The starting design is a nanobody modeled against a sulfurtransferase from Pseudomonadota, where it sits on a largely helical surface.

Target sequence: MERYMTRQFNIDGKVIETNEQGFLCNLDDWSEAFAEALAKEEGIKLFVDHWELIGYFREYYEEHQKCPTMHTMVVTLGKGKGDQFHDQKAYEQHIYSLFHTDPVHELCKLAGLPMPPPDT

Starting nanobody: QVQLQESGGGLVAAGGSLRLSCAASGNISIFKAMGWYRQAPGKERELVASIDNGGSTNYADSVKGRFTISRDNAKNTVYLAMASLKPEDTAVYYCAAAFEGRLGLRPLPTSKLVYWGQGTQVTVSS

In silico complex, binder last:
């Protein structure tokens, strides 16, 4: 066992390394195939709503150099969804339903971004 | 999820004008880039115009000076104003939105991070 345990994923013939939690060792290794493989190991099937959130996190990170907060995600993505969700709380509950644990932490991981600070 | 719907296509005489609209069912400010592609019969889909989240635009050489792309974030809509239309502009026009990267000559229709509308027909009669 190595002193610093890593996980390995075989993505299209390339070995991709993450830490034990699944965060990429090299952010440039991210791909949609990697996100699918990680989700599969966590028991999550990625549907269109998951991919919207992953895409948002990747664009947000490119612009801000940090992952969005839960509040920022709900407010920003909830705009224009009035036909689907009565209020922000309903949309927030939908986001929680998409993941087994904390959505921001899981989305940073699935989007191939750095682990967010504690308490985000 | 965000859905894209094009409108404004139709039949127009050469030299005429049309304005295409692409209405989104959600907040378009989340996309890195939005744009218009077209596909003429027997040809590959090609980029017409793109606009990024900073307002920078890019145009195919064949439409420069005649077409203008713009976006209205308050209405969640992207427009393509087409002037001095020619028969060779006849095609199905598709709206696209991408969370990352640039919209270019090689669209990624199977990418989960790129969204496509269903297309609107533009026919320019001689």

Residues are numbered sequentially along each chain, not by an antibody scheme. In the binder's CDR1, Ile30 rests against target Tyr56 and Leu77. In CDR3, Phe99 covers target Glu52, Gly55 and Tyr56, while Ser111 and Lys112 hydrogen-bond to target Glu32. All structures and binding outcomes here come from computation, not experiment.

## Mutant 1

Binder Asn53 to Asp is paired with Glu100 to Ile. Asn53, in CDR2, hydrogen-bonds to target Glu59 and Glu63, and Glu100, in CDR3, forms a salt bridge with target Arg58. Relative to the starting design, the pair strengthens the predicted association, and this mutant becomes the current lead.

Asp53 has no stable partner, Ile100 lies against target Glu59, and the pose shifts. Binder Phe99 and Leu113 now reach target Trp51, and the Gly101 backbone bonds to target Glu59, while binder Gln1 loses its contacts and Asn27 its bond to target Thr76. This reseating may explain the gain.

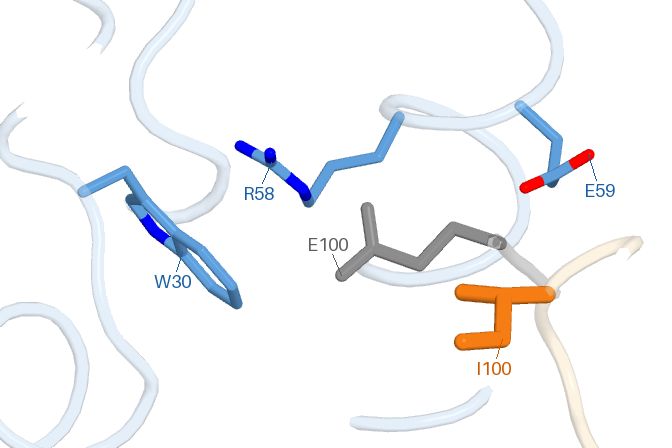
Glu100 to Ile, with the old side chain gray, the new one orange, and target Trp30, Arg58 and Glu59 blue. The close-ups each come from a single predicted structure, whose polar contacts are dashed; some don't hold up in repeat predictions, and the text doesn't count them.

## Mutant 2

The edits are Ser29 to Glu and Gly101 to Tyr. Ser29, in CDR1, hydrogen-bonds to target Glu52 and Leu77, and Gly101 to target Glu59. Once they are introduced, the modeled interaction weakens sharply. No reliable pose emerges, though repulsion between Glu29 and target Glu52 is a plausible cause.

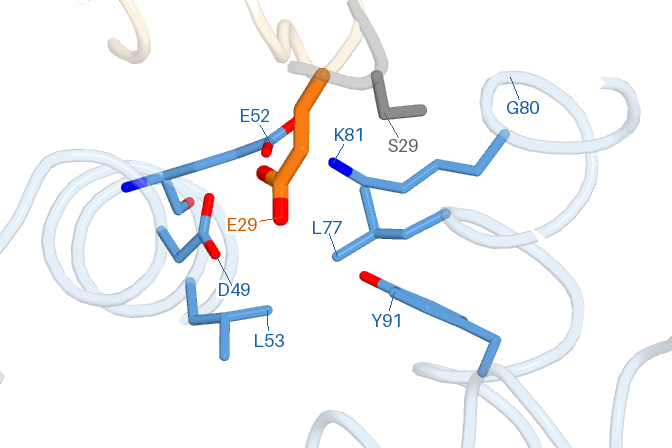
Ser29 to Glu, overlaid on the lead's pose, near target Asp49, Glu52 and Leu77.

## Mutant 3

Gly101 to Asp accompanies Lys112 to Pro. Their backbones originally bond to target Glu59 and Glu32, respectively. The modeled pair appears to impair binding severely, leaving no dependable pose. Proline may distort the backbone at Glu32, and aspartate would bring negative charge to an acidic patch.

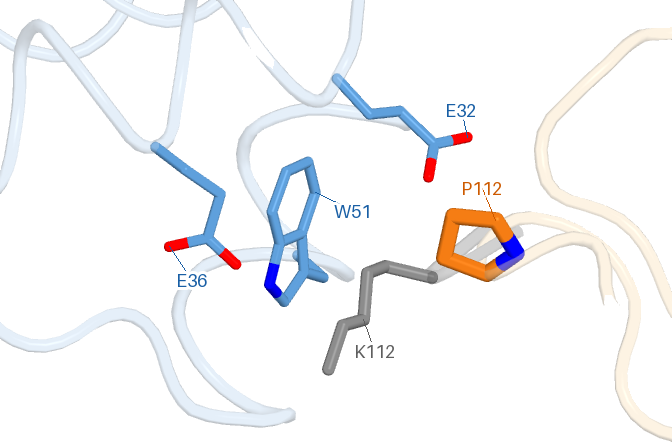
Lys112 to Pro, overlaid on the lead's pose, near target Glu32, Glu36 and Trp51.

## Mutant 4

Gly101 to Ser alters the partner of target Glu59, and Leu113 to Ala shortens a side chain touching target Glu32 and Trp51. These CDR3 edits are predicted to disfavor binding strongly. The binder's placement becomes uncertain, perhaps because alanine covers too little of the tryptophan.

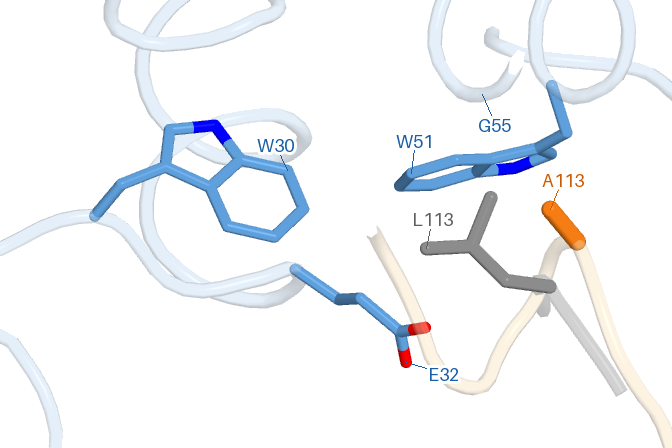
Leu113 to Ala beside target Trp30, Glu32 and Trp51.

## Mutant 5

Ser29 to Thr, beside target Leu77 and Lys81, comes with Leu113 to Phe, against target Trp51. In this model, the binder appears far worse at binding and finds no convincing pose. Threonine's branch or the rigid ring may fit poorly.

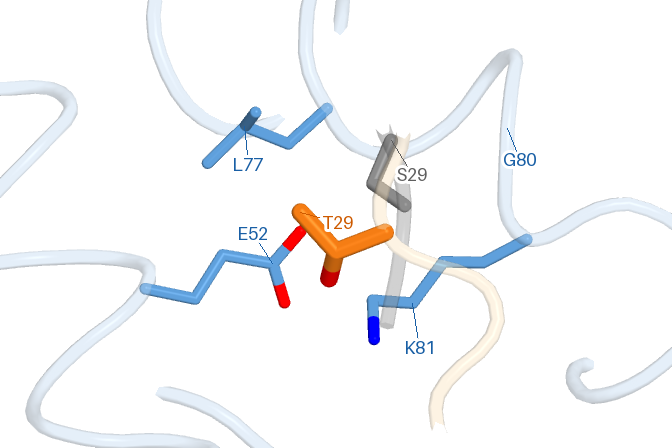
Ser29 to Thr, overlaid on the lead's pose, near target Glu52, Leu77 and Lys81.

## Mutant 6

Lys32 to Arg changes a CDR1 residue resting on target Glu59, and Leu113 to Tyr again changes a neighbor of target Trp51. Predicted binding comes out much weaker than for the current lead, without a trustworthy pose. Losses with both smaller and larger replacements suggest that position 113 needs leucine's shape, although each involves a second edit.

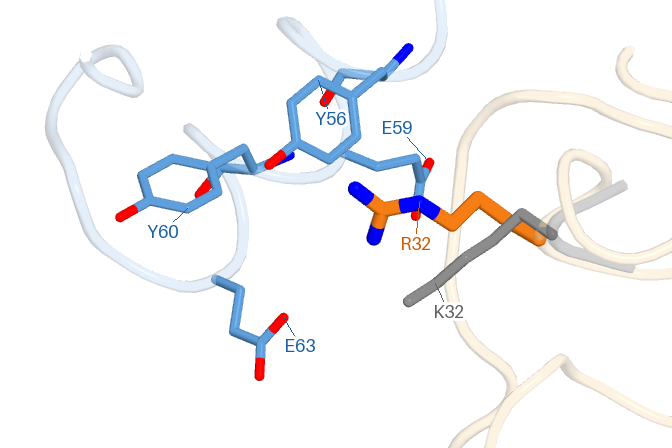
Lys32 to Arg, overlaid on the lead's pose, near target Glu59 and Glu63.

## Mutant 7

Ile28 to Arg, in CDR1, joins Phe99 to Leu. Both original residues touch target Glu52, and Phe99 also meets target Trp51. Relative to the current lead, the edits greatly weaken the computed association. The new contacts are unresolved, but losing aromatic packing against Trp51 could contribute.

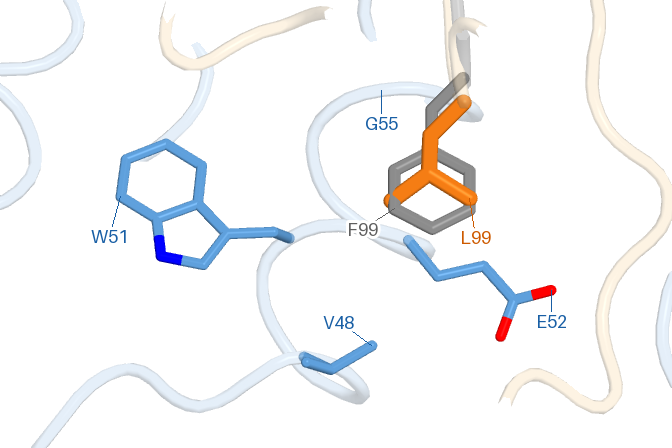
Phe99 to Leu, overlaid on the lead's pose, near target Val48, Trp51 and Glu52.

## Mutant 8

Ser29 to Phe is combined with Lys32 to Arg. The serine contacts target Glu52, Leu77 and Lys81, and the lysine target Glu59. Once both are introduced, the predicted interaction strengthens, making this the current lead.

Phe29 lies across target Val48, Asp49 and Glu52, while Arg32 stays on Glu59. The binder's Ile28 gains a backbone bond to target Lys81, and Ile30 settles against target Leu77 and Gly80. Broader CDR1 packing probably helps. Arginine's acceptance here also points to Tyr113 as the likelier problem in mutant 6.

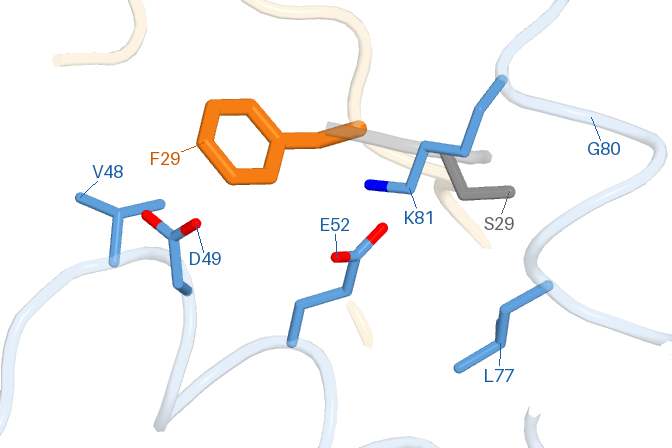
Ser29 to Phe beside target Val48, Asp49 and Glu52.

## Mutant 9

Asn27 to Leu replaces a CDR1 contact with target Gln84, and Gly101 to Tyr adds a ring beside target Glu59. As modeled, the pair appears to impair binding greatly. Leu27 only grazes target Asp49, whereas Tyr101 keeps the backbone bond and leans on Glu59. Losing Gln84 may matter, but the contacts do not explain so large a drop.

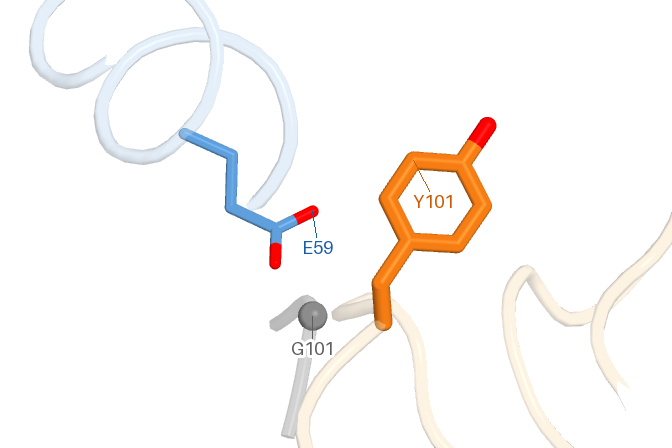
Gly101 to Tyr beside target Glu59.

## Mutant 10

The edits are Ile28 to Ala and Ser111 to Tyr. Ile28 touches target Lys81 and makes backbone bonds to it and Gln84, while Ser111 bonds to target Glu32. Together they strongly disfavor predicted binding, and no clear pose remains. Reduced packing at Lys81 or crowding at Glu32 could be responsible.

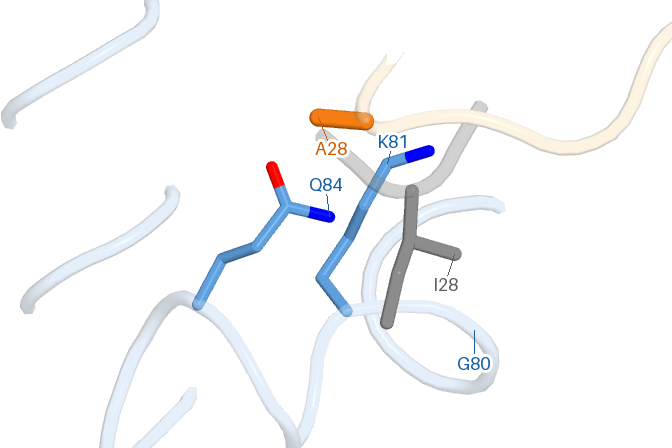
Ile28 to Ala beside target Gly80, Lys81 and Gln84.

## Mutant 11

Ile28 to Leu and Leu113 to Val reshape side chains against target Lys81 and Trp51, respectively. In this model, they leave the binder much worse at binding, with no reliable placement. Both positions stay hydrophobic, so shape apparently matters at one or both.

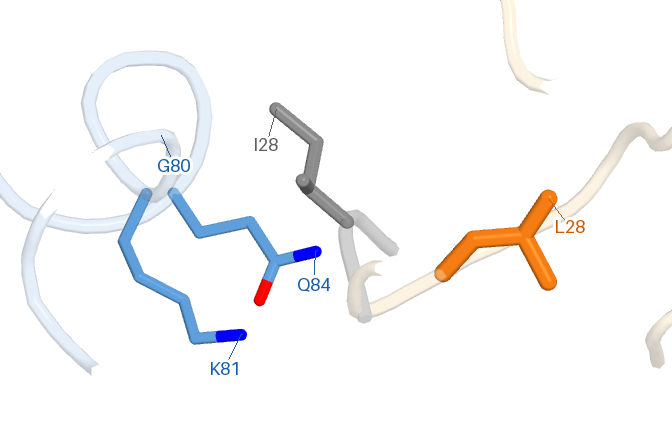
Ile28 to Leu beside target Gly80, Lys81 and Gln84.

## Mutant 12

Ile28 to Phe adds a ring at target Lys81, while Phe99 to Ser removes one from target Val48, Trp51 and Glu52. Computed binding comes out far weaker than for the current lead. The pose is uncertain, but serine probably cannot cover that surface.

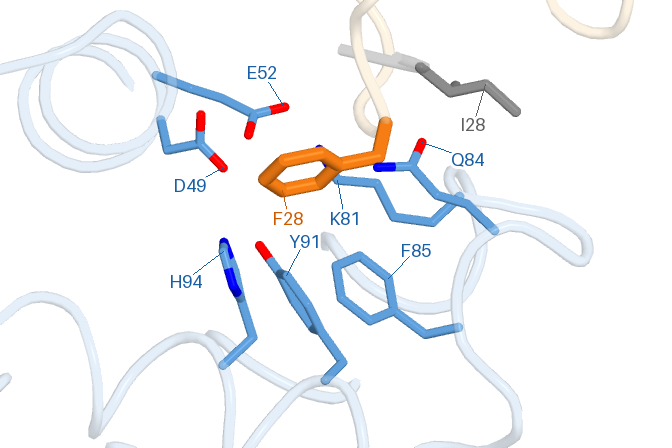
Ile28 to Phe, overlaid on the lead's pose, near target Lys81, Gln84 and Phe85.

## Mutant 13

Ser56 to Asn, at a CDR2 position without a stable target contact, accompanies Gly101 to Lys, at the backbone bond to target Glu59. Relative to the current lead, they strengthen the predicted association, and both are carried forward.

Lys101 retains that bond, rests against Glu59 and adds a salt bridge to target Glu63. Asn56 still lacks a partner, so charge complementarity is the likelier explanation, although neither edit is tested alone.

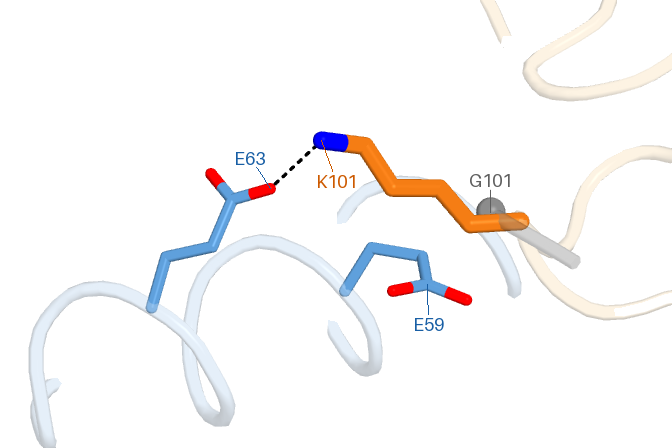
Gly101 to Lys beside target Glu59 and Glu63.

## Mutant 14

Phe99 to Tyr modifies the ring on target Val48, Trp51 and Glu52, and Ser111 to Asn changes a partner of target Glu32. Once they are introduced, the modeled interaction weakens drastically and loses its defined pose. Either site may lack room for a larger polar group.

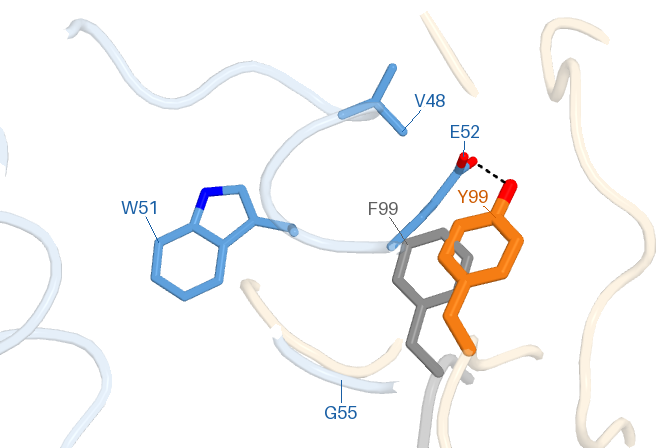
Phe99 to Tyr beside target Val48, Trp51 and Glu52.

## Mutant 15

Ile30 to Lys comes with Lys112 to Met. The original side chains touch target Leu77 and Gly80, and target Trp51, respectively. The modeled pair appears to impair binding. Met112 preserves its predecessor's contacts, but Lys30 trades target Gly80 for Lys79, and binder Ile28 stops packing against target Lys81. Disturbance of CDR1 seems the likelier cause.

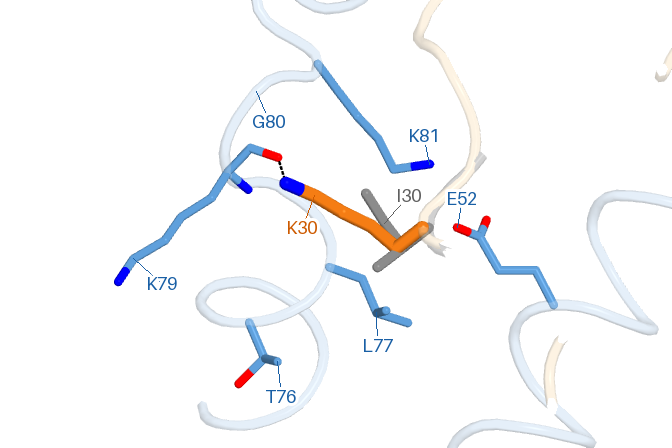
Ile30 to Lys beside target Leu77, Lys79 and Gly80.

## What the predictions favor

Mutant 13 is the best design overall, with predicted binding far stronger than at the start. It carries Ser29 to Phe, Lys32 to Arg, Asn53 to Asp, Ser56 to Asn, Glu100 to Ile and Gly101 to Lys.

Final nanobody: QVQLQESGGGLVAAGGSLRLSCAASGNIFIFRAMGWYRQAPGKERELVASIDDGGNTNYADSVKGRFTISRDNAKNTVYLAMASLKPEDTAVYYCAAAFIKRLGLRPLPTSKLVYWGQGTQVTVSS

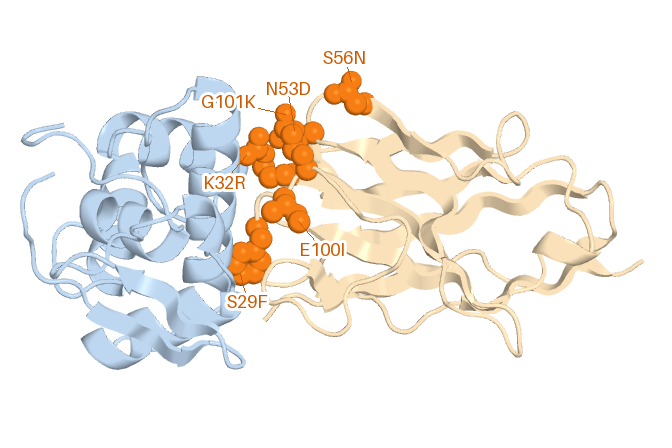
The final complex, with the target pale blue, the binder pale orange, and side chains differing from the start as orange spheres.

The predictions favor a hydrophobic CDR1 stretch, with Ile28, Phe29 and Ile30 covering target Lys81, Val48 and Leu77, and Asn27 beside target Gln84. They favor long, positive side chains at binder positions 32 and 101, both of which rest on target Glu59 and form salt bridges with Glu63 in the final model. Around target Trp51 and Glu32, they favor retaining Phe99, Leu113, the small hydrogen-bonding Ser111 and the backbone bond at position 112.

Because all edits come in pairs, individual cautions remain inferences. The models argue against acidic residues at binder positions 29 and 101, lysine at 30, proline at 112, and even conservative replacements at 28, 99 and 113.